# Tuning an antibody against a bacterial aspartate dehydrogenase

The starting design is an antibody Fv aimed at a bacterial aspartate dehydrogenase, possibly just one domain of it.

Target: MLNMFRKKQPVKKEYDRANQKPVLRCSICTGEQVAGFKNIHTGQWEEVMLIKNEEDLETFKRTYDLKEVAKEY

Starting design: VH: QVQLVQSGSELKKPGASVRISCKASGYNATKGFINWVRQAPGQGLEWMGWINPLFGQITYAQAFTGRFVFSLDTSVNTAYLQINSLEAGDTAVYYCARLNTGNTPKFDYWGQGTLVTVSS VL: QSALTQPPSASGSPGQSVTISCTGTSSDIGGNNYVSWYQQHPGSAPKLIIYEVSKRPSGVPDRFSGSKSGNTASLTVSGLQAEDEADYYCSSRVRAFVFVFGGGTKLTVL

The predicted pose of the binder on its target:
Amino acid sequence: MLNMFRKKQPVKKEYDRANQKPVLRCSICTGEQVAGFKNIHTGQWEEVMLIKNEEDLETFKRTYDLKEVAKEY
Amino acid sequence: QVQLVQSGSELKKPGASVRISCKASGYNATKGFINWVRQAPGQGLEWMGWINPLFGQITYAQAFTGRFVFSLDTSVNTAYLQINSLEAGDTAVYYCARLNTGNTPKFDYWGQGTLVTVSS
Amino acid sequence: QSALTQPPSASGSPGQSVTISCTGTSSDIGGNNYVSWYQQHPGSAPKLIIYEVSKRPSGVPDRFSGSKSGNTASLTVSGLQAEDEADYYCSSRVRAFVFVFGGGTKLTVL
């Protein structure tokens, strides 16, 4: 039974839009992608979600009401 | 304050199952994953994997991909570790811990541990 | 399998300094700064004492310090006190959201 405690329900969350921007960090070495938020003043990185496929990325974007997420390497 | 409170010790026979609870209070789901860590008697800490309480994603360490099951009940802010088909080698203290995923990943809050004893 | 190697034991007298090493690879300790140290007294849960190589959480005395060079992280406990007698574990990130622990070091205060 796949993810029996996770339901496909809308989850909406806020982030600090004034000081953070959404980023998809892509590892060239491992191929891993991690969605999160980067402080635009300090460069500090907050990891939120491991992205294994397009559905994961769309879930992240929908959760935070994002149109696009810039890639970084 | 984040606080993780685990269920009490368990005495089980081989072949049985056990479910350990880890109730979180003050926990912001956007700030980290619940991890499970095993410590057999006289041994070191052994990372078992995590569950992301916000998205329900689960990762198991390779050694724990079989009989060990992580789950959540978000209505009571509780994570669970279930161990099926218990073996004598499963005797250990099991900790839940928060991996803070904010600016600097670290295990900043730990449950008090749950001793599981498996004996005939 | 832990990639992090710690000495199984260390010791010192009250007031002295002791350094505990934690050796990994370029994929973990050498590759990032998400290195942390945990203190565990008998019968108790581990407690975070150092994160991000050298930072101390609030309430941790400044006689605990951390550093790294290459693939080796170090925890130094200065001004040893009896309550410092405990097991110490290093930890490092190996992949996104995946951490490993060192084998642990039993610190004895003589």
């Amino acid at each position: 039974m796949l993810n029996m405690f996770r339901k496909k329900q809308p989850v909406k969350k806020e982030y600090d839009r004034a000081n953070q921007k959404p980023v998809l960090r892509c590892s060239i070495c491992t191929g891993e992608q991690v969605a999160g938020f980067k402080n635009i003043h300090t460069g500090q990185w907050e990891e939120v979600m491991l992205i294994k496929n397009e559905e994961d990325l769309e879930t992240f974007k929908r959760t935070y009401d994002l149109k696009e997420v810039a890639k970084e390497y | 304050q984040v606080q993780l409170v685990q269920s009490g010790s368990e005495l089980k026979k081989p072949g049985a199952s056990v479910r350990i609870s880890c109730k979180a209070s003050g926990y912001n789901a956007t700030k980290g994953f619940i991890n499970w860590v095993r410590q057999a008697p006289g041994q070191g800490l052994e990372w078992m994997g995590w569950i992301n309480p916000l998205f329900g994603q689960i990762t198991y360490a390779q050694a724990f991909t079989g009989r060990f099951v992580f789950s959540l009940d978000t209505s009571v802010n509780t994570a669970y570790l279930q161990i099926n088909s218990l073996e004598a080698g499963d005797t250990a203290v099991y900790y839940c811990a928060r991996l803070n995923t904010g600016n600097t990943p670290k295990f900043d809050y730990w449950g008090q541990g749950t001793l599981v004893t498996v004996s005939s | 399998q832990s990639a992090l190697t710690q000495p199984p034991s260390a010791s010192g007298s009250p007031g002295q300094s002791v350094t505990i090493s934690c050796t990994g690879t370029s994929s973990d300790i050498g590759g990032n700064n998400y290195v942390s140290w945990y203190q565990q007294h008998p019968g108790s849960a581990p407690k975070l004492i150092i994160y991000e190589v050298s930072k101390r959480p609030s309430g941790v005395p400044d006689r605990f310090s951390g550093s790294k060079s290459g693939n080796t992280a170090s925890l130094t406990v200065s001004g040893l006190q009896a309550e410092d007698e405990a097991d110490y574990y290093c930890s490092s990130r190996v992949r996104a959201f995946v951490f490993v622990f060192g084998g642990g070091t039993k610190l004895t205060v003589l």

Numbering runs sequentially along each chain. Heavy CDR3 lies along a target strand, pairing backbones at Glu47, while heavy CDR2 reaches between that strand and a helix. Light CDR3 meets the target's acidic Glu32 and Glu47.

Every structure and outcome here comes from computer prediction, with nothing measured in the lab. Each trial is compared with the parent, the best design so far.

## Heavy CDR2 and the charged contacts

Trial 1 makes heavy Phe55Asn + Asn103Gln. Phe55 rests against target Val48, Met49, Thr59 and Thr63, and Asn103 against target Gln44. The variant is predicted to bind more weakly and has no reliable pose. A small amide probably covers that largely nonpolar patch poorly, though either change could be responsible.

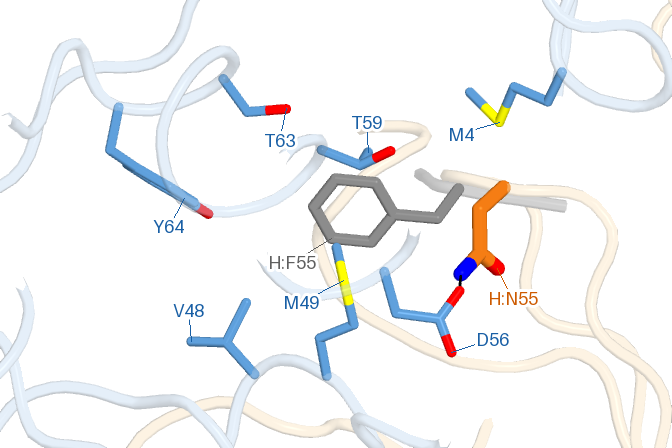
Heavy Phe55Asn near target Val48, Met49, Thr59 and Thr63, with the old side chain gray, the new orange and the target blue. Dashes in these pictures mark polar contacts in a single prediction; the description keeps to bonds found in a majority of the models.

Trial 2 combines heavy Leu54Phe + light Arg93Pro. Leu54 leans on target Lys13, and Arg93 forms a salt bridge with target Glu47. The pair is expected to reduce affinity sharply, and the model cannot place the antibody with confidence. Proline removes the charge and constrains the backbone, making it the likelier culprit.

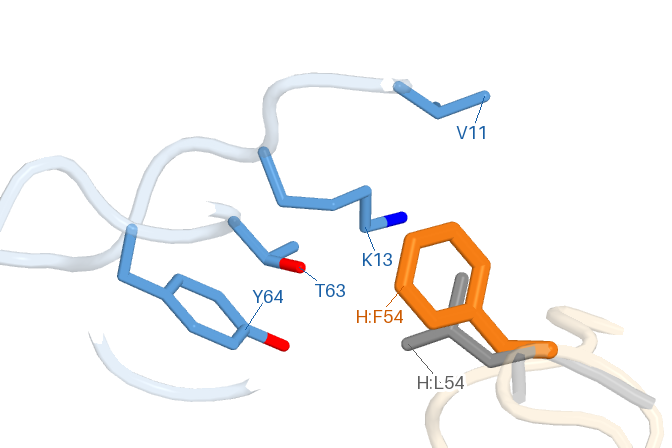
Heavy Leu54Phe beside target Lys13 and Tyr64.

Trial 3 tries heavy Leu54Val + Gly102Ala + light Arg95Leu. Leu54 contacts target Lys13, Gly102 grazes target Trp45 through Glu47, and Arg95 is salt-bridged to target Glu32. The set is predicted to be harmless, and the parent stays. Val54 only brushes Lys13, but Ala102 meets target Glu46 and Leu95 lies against target Thr30 and Glu32, so losses and gains may cancel.

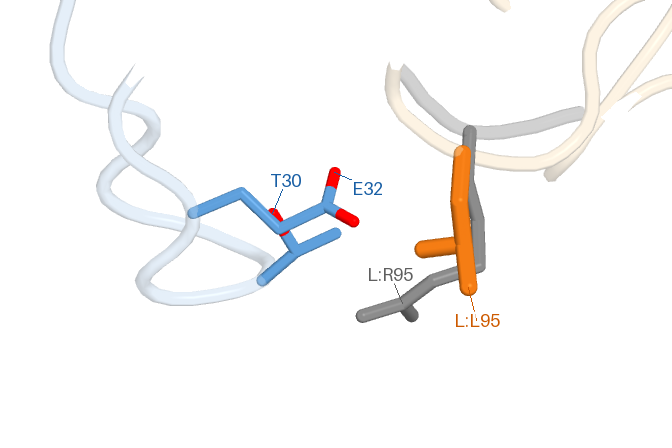
Light Arg95Leu beside target Thr30 and Glu32.

In trial 4, heavy Lys31Tyr + Gly56Glu + light Arg93Lys replace a salt bridge partner of target Glu46, a glycine with no lasting contact, and the partner of target Glu47. Predicted affinity is about unchanged, so none is kept. Tyr31 packs against and hydrogen-bonds to target Lys13, Glu56 stays unengaged, and light Arg95 loses its packing on Glu32. Lys93 preserves the bridge to Glu47, suggesting that either positive side chain can serve.

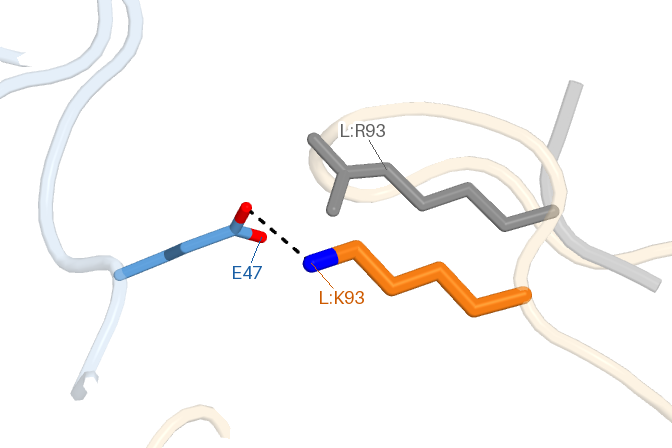
Light Arg93Lys facing target Glu47.

Trial 5 pairs heavy Trp50Ile + light Arg95Leu. Trp50 has no stable target contact, while Arg95 bridges to target Glu32. The variant is predicted to bind more tightly and becomes the parent. Ile50 also stays clear of the target, Leu95 rests on Thr30 and Glu32, and light Phe97 lets go of target Met49. Leucine may suit this edge of the site, but it brought no net gain in trial 3, so Ile50 could contribute indirectly.

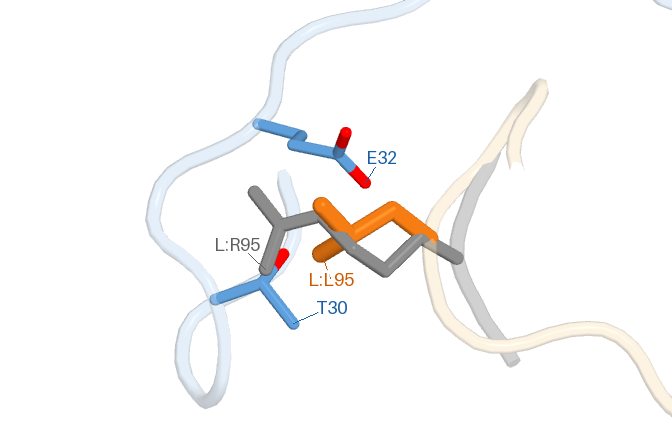
Light Arg95Leu against target Thr30 and Glu32.

## The nonpolar patch and light CDR3

Trial 6 introduces heavy Phe55His + light Ala96His. Phe55 covers the target's Val48 and Met49 patch, and Ala96 hydrogen-bonds through its backbone to target Glu32. A much weaker binder is predicted, with no dependable pose. Histidine may be too polar at 55, too bulky at 96, or both.

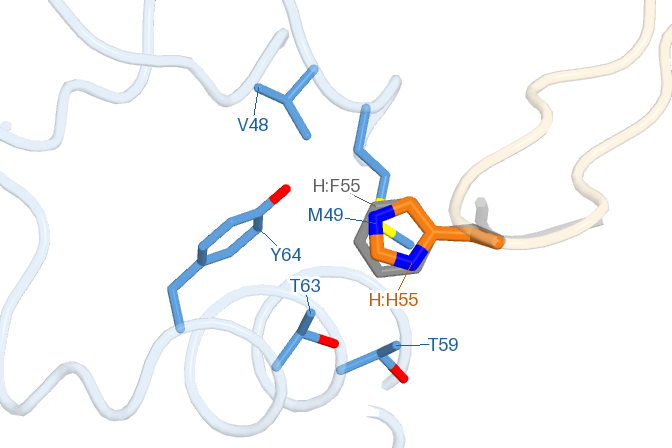
Heavy Phe55His near target Val48, Met49 and Thr63.

Trial 7 makes heavy Gln57Phe + light Arg93His + Phe97Trp. On the target, Gln57 touches Met49 and hydrogen-bonds to the Leu50 backbone, Arg93 pairs with Glu47, and Phe97 sits on Val34, Glu47 and Leu50. The trio is predicted to be very harmful, and its placement is uncertain. Phenylalanine cannot supply that hydrogen bond and histidine is mostly uncharged, so several losses probably add up.

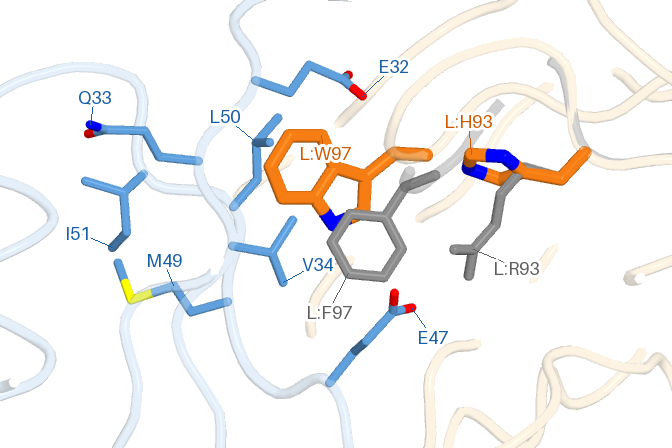
Light Phe97Trp + Arg93His overlaid on the parent's pose, near target Val34, Glu47 and Leu50.

Trial 8 brings heavy Phe55Ile + Thr101Asn + light Leu95Asn. These positions contact the target's nonpolar patch, its Glu47 backbone, and its Thr30 and Glu32, respectively. Affinity is expected to fall steeply, and no convincing pose emerges. Isoleucine is hydrophobic but lacks a flat ring, which might matter, although the two asparagines cloud that reading.

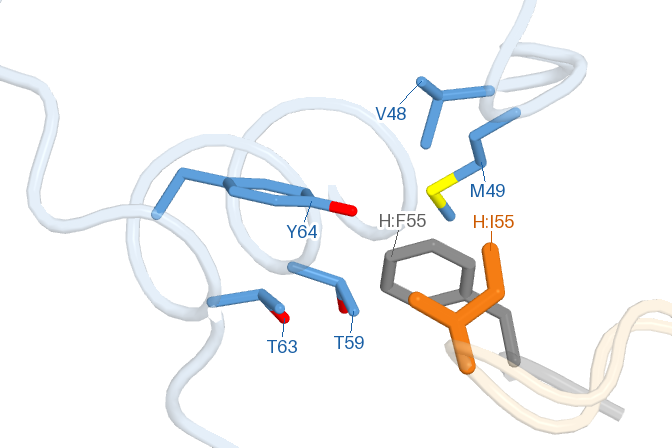
Heavy Phe55Ile near target Val48, Met49 and Thr59.

Trial 9 tests heavy Phe55Asp + Asn103Leu, changing the ring on the patch and a residue that now only skims target Gln44 and Trp45. The design is predicted to bind far more weakly and finds no settled position. Burying a carboxylate against valine and methionine is probably costly.

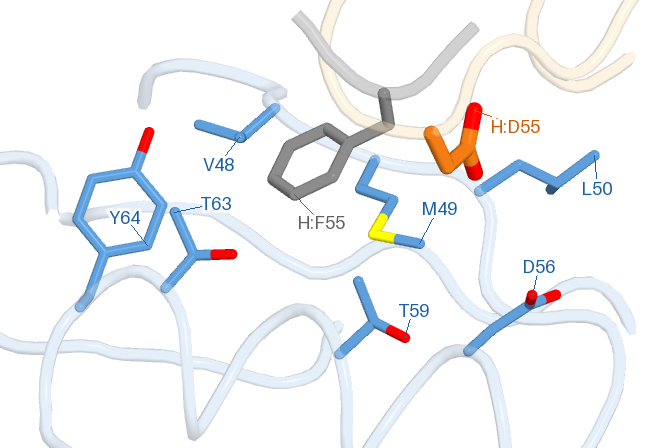
Heavy Phe55Asp overlaid on the parent's pose, near target Val48, Met49 and Asp56.

Trial 10 joins heavy Asn52Phe + light Ala96Pro + Phe97Arg. Asn52 hydrogen-bonds to the target's Val48 backbone, Ala96 bonds to target Glu32, and Phe97 covers target Val34 and Leu50. These changes are expected to reduce affinity greatly, leaving the pose unresolved. Each has a plausible cost: phenylalanine has no polar tip, proline has no backbone NH, and arginine brings charge to a nonpolar spot.

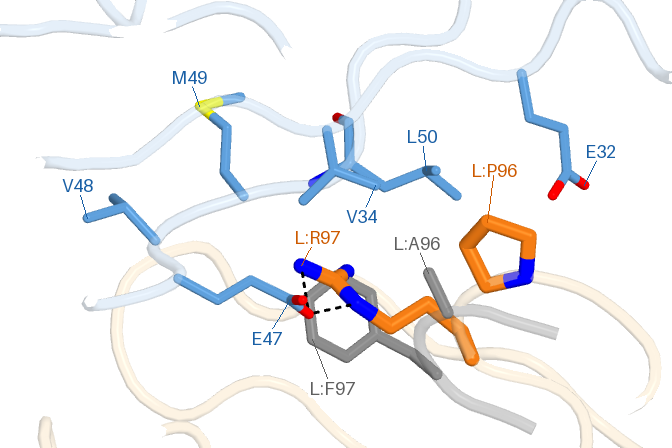
Light Phe97Arg + Ala96Pro near target Glu32, Val34 and Leu50.

Trial 11 enlarges two residues with heavy Phe55Trp + Thr101Met, one on the patch and one bonded to the target's Glu47 backbone. The pair is predicted to be strongly harmful, with no trustworthy pose. Tryptophan may be too large, and methionine lacks threonine's hydroxyl.

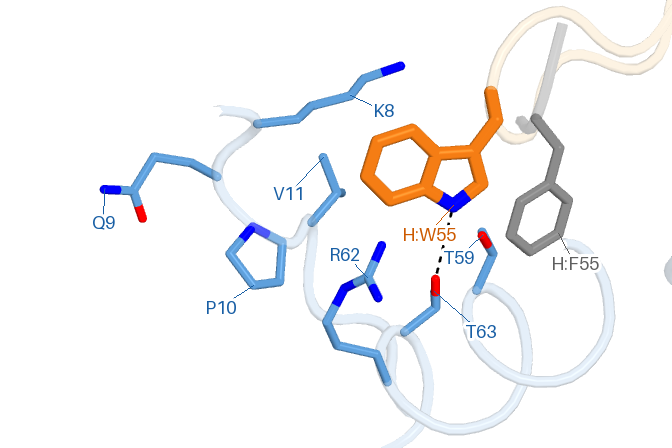
Heavy Phe55Trp with target Val11, Thr59, Arg62 and Thr63.

## The rim and the heavy CDR3 strand

Trial 12 makes heavy Leu54Glu + Gly102Phe + light Tyr34Ile. Leu54 lies on target Lys13, Gly102 just reaches target Trp45 and Glu46, and Tyr34 grazes target Arg25. The combination is expected to enhance affinity and becomes the parent. Glu54 packs against Lys13 and target Tyr64, hydrogen-bonding to the latter, while Phe102 settles on target Gln44 and Ile34 makes no lasting contact. An acid beside a lysine and a broader surface at 102 could both help.

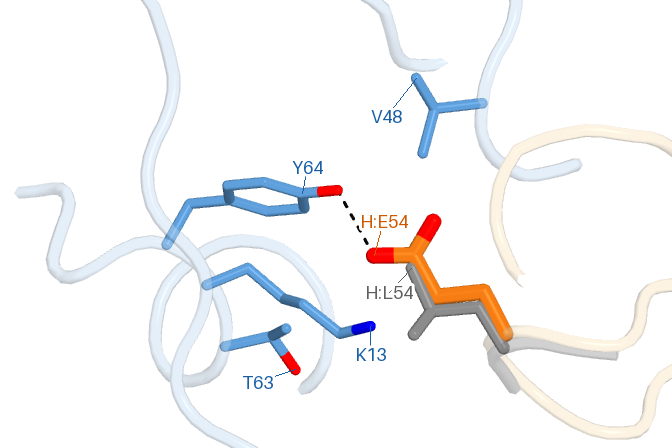
Heavy Leu54Glu beside target Lys13 and Tyr64.

Trial 13 applies heavy Phe55Ala + light Arg93Tyr + Phe97Met to both rings on the target's nonpolar residues and to the bridge with target Glu47. Much weaker binding is predicted, and the model offers no firm pose. Less packing and a missing charge probably compound each other.

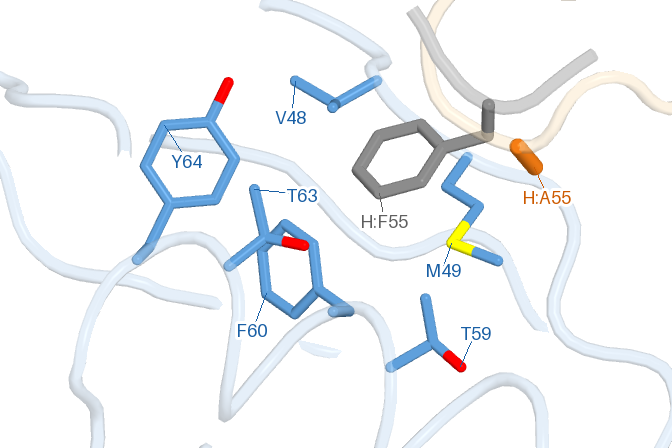
Heavy Phe55Ala overlaid on the parent's pose, near target Val48, Met49 and Phe60.

Trial 14 tries heavy Glu54Leu + Phe102Asn + light Leu95Arg. On the target, Glu54 engages Lys13 and Tyr64, Phe102 touches Gln44, and Leu95 meets Thr30 and Glu32. The set is expected to reduce affinity substantially. Leu54 keeps only Lys13, Asn102 disengages, and heavy Thr101 stops packing on target Glu47. Arg95 regains its salt bridge to Glu32, apparently too little to compensate.

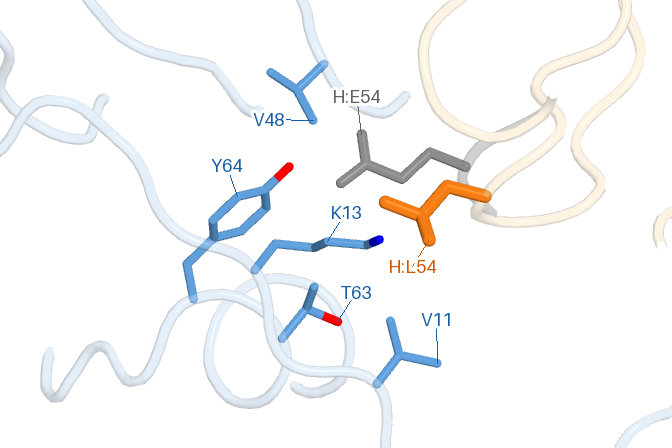
Heavy Glu54Leu beside target Lys13 and Tyr64.

Trial 15 combines heavy Thr101Tyr + Phe102Ala + light Phe97Glu. Thr101 packs on target Glu47 and bonds to its backbone, Phe102 meets target Gln44, and Phe97 spans target Val34, Glu47 and Leu50. The variant is predicted to bind much more weakly. Tyr101 keeps the packing but loses the bond, Ala102 falls short of the target, Glu97 retains only Leu50, and heavy Phe33 leaves target Val48. Charge repulsion between Glu97 and Glu47 may add to these losses.

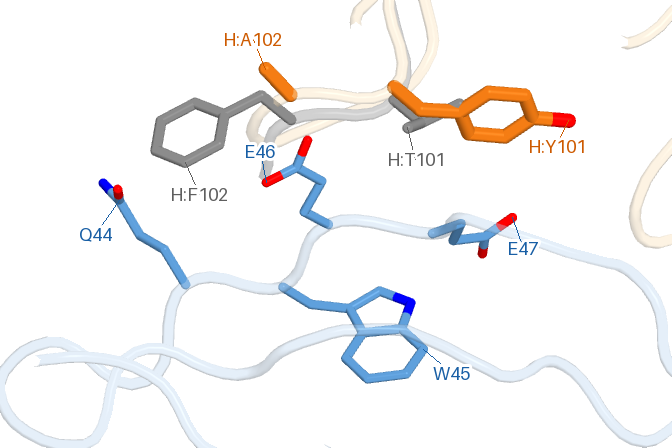
Heavy Thr101Tyr + Phe102Ala along target Gln44 through Glu47.

Trial 16 makes heavy Thr101Gln + light Leu95Arg, at the contacts with target Glu47 and with target Thr30 and Glu32. The pair is predicted to be very harmful. Yet Gln101 keeps threonine's contacts, and Arg95 trades packing for a salt bridge to Glu32. The contacts do not explain so large a drop, though Arg95 also appeared in trial 14.

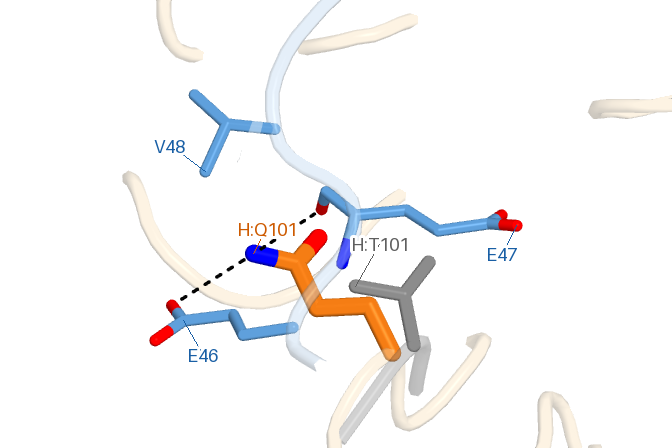
Heavy Thr101Gln beside target Glu47.

## The supporting loop residues

Trial 17 introduces heavy Pro53Leu + Pro105Ser + Lys106Pro. Only Pro105 reaches the target, brushing Glu47. The changes are predicted to be helpful, and this becomes the parent. No new side chain holds a steady contact, but heavy Thr101 switches to a backbone-to-backbone hydrogen bond with Glu47, and heavy Asn103 loses its backbone bond to target Trp45. Moving the prolines may reshape the loops favorably.

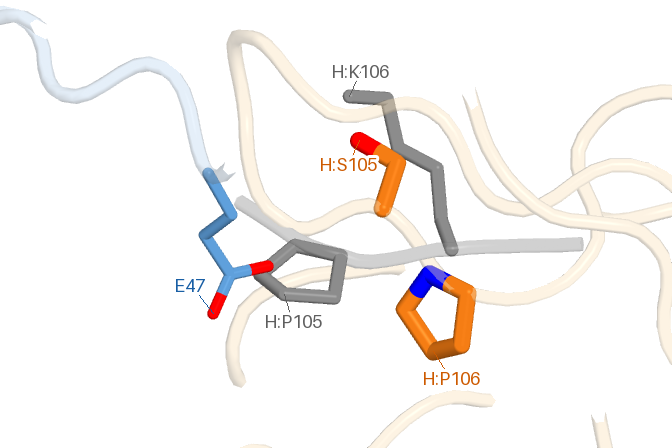
Heavy Pro105Ser + Lys106Pro near target Glu47.

Trial 18 tests heavy Phe33Tyr + Leu99Glu + light Leu95Trp. Phe33 sits on target Val48, Leu99 skims target Glu47, and Leu95 contacts target Thr30 and Glu32. A large loss of affinity is expected, with no credible pose. Glu99 may repel Glu47, and the larger rings may crowd their sites.

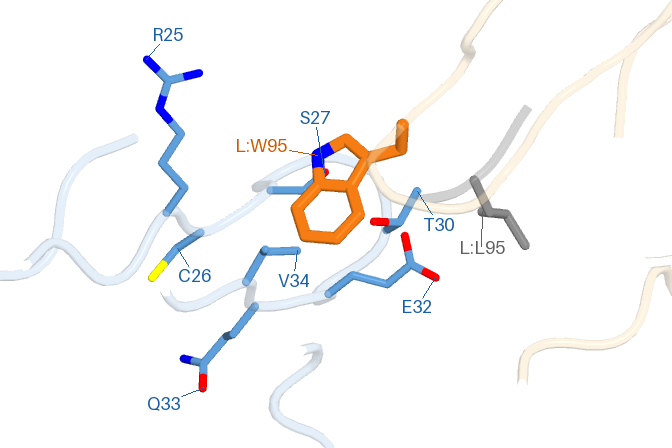
Light Leu95Trp near target Thr30, Glu32 and Val34.

## What this target wants

The best design comes from trial 17. It has a confidently modelled interface and is predicted to bind far more tightly than the start. It carries heavy Trp50Ile + Pro53Leu + Leu54Glu + Gly102Phe + Pro105Ser + Lys106Pro and light Tyr34Ile + Arg95Leu.

Final design: VH: QVQLVQSGSELKKPGASVRISCKASGYNATKGFINWVRQAPGQGLEWMGIINLEFGQITYAQAFTGRFVFSLDTSVNTAYLQINSLEAGDTAVYYCARLNTFNTSPFDYWGQGTLVTVSS VL: QSALTQPPSASGSPGQSVTISCTGTSSDIGGNNIVSWYQQHPGSAPKLIIYEVSKRPSGVPDRFSGSKSGNTASLTVSGLQAEDEADYYCSSRVLAFVFVFGGGTKLTVL

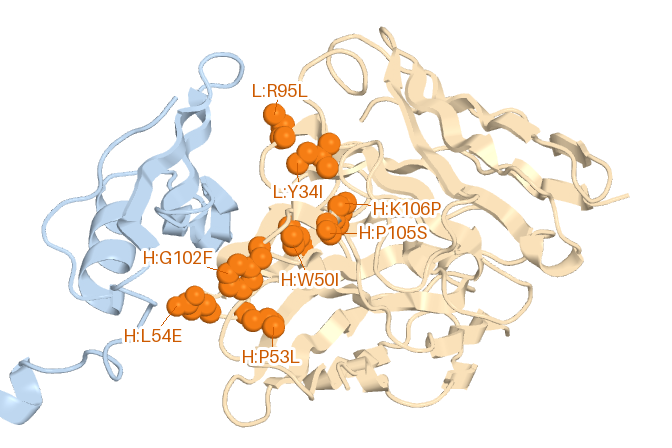
The final complex, with the target pale blue, the binder pale orange and the changed side chains as orange spheres.

Because changes always came in groups, the role of each position is an inference. The predictions favor phenylalanine at heavy 55 and light 97, covering the target's Val48, Met49, Val34 and Leu50. They favor a positive charge at light 93 opposite target Glu47, and hydrogen bonds to the target's strand backbone from heavy Asn52, Gln57 and Thr101.

Around that core, they favor glutamate at heavy 54, which in the final model bridges to target Lys13 and hydrogen-bonds to Tyr64. They also favor phenylalanine at heavy 102 over target Gln44 and Glu46, and leucine at light 95 beside a small Ala96. They disfavor replacing either core ring or Thr101, removing the charge at light 93, putting proline at light 93 or 96, and adding acids near target Glu47.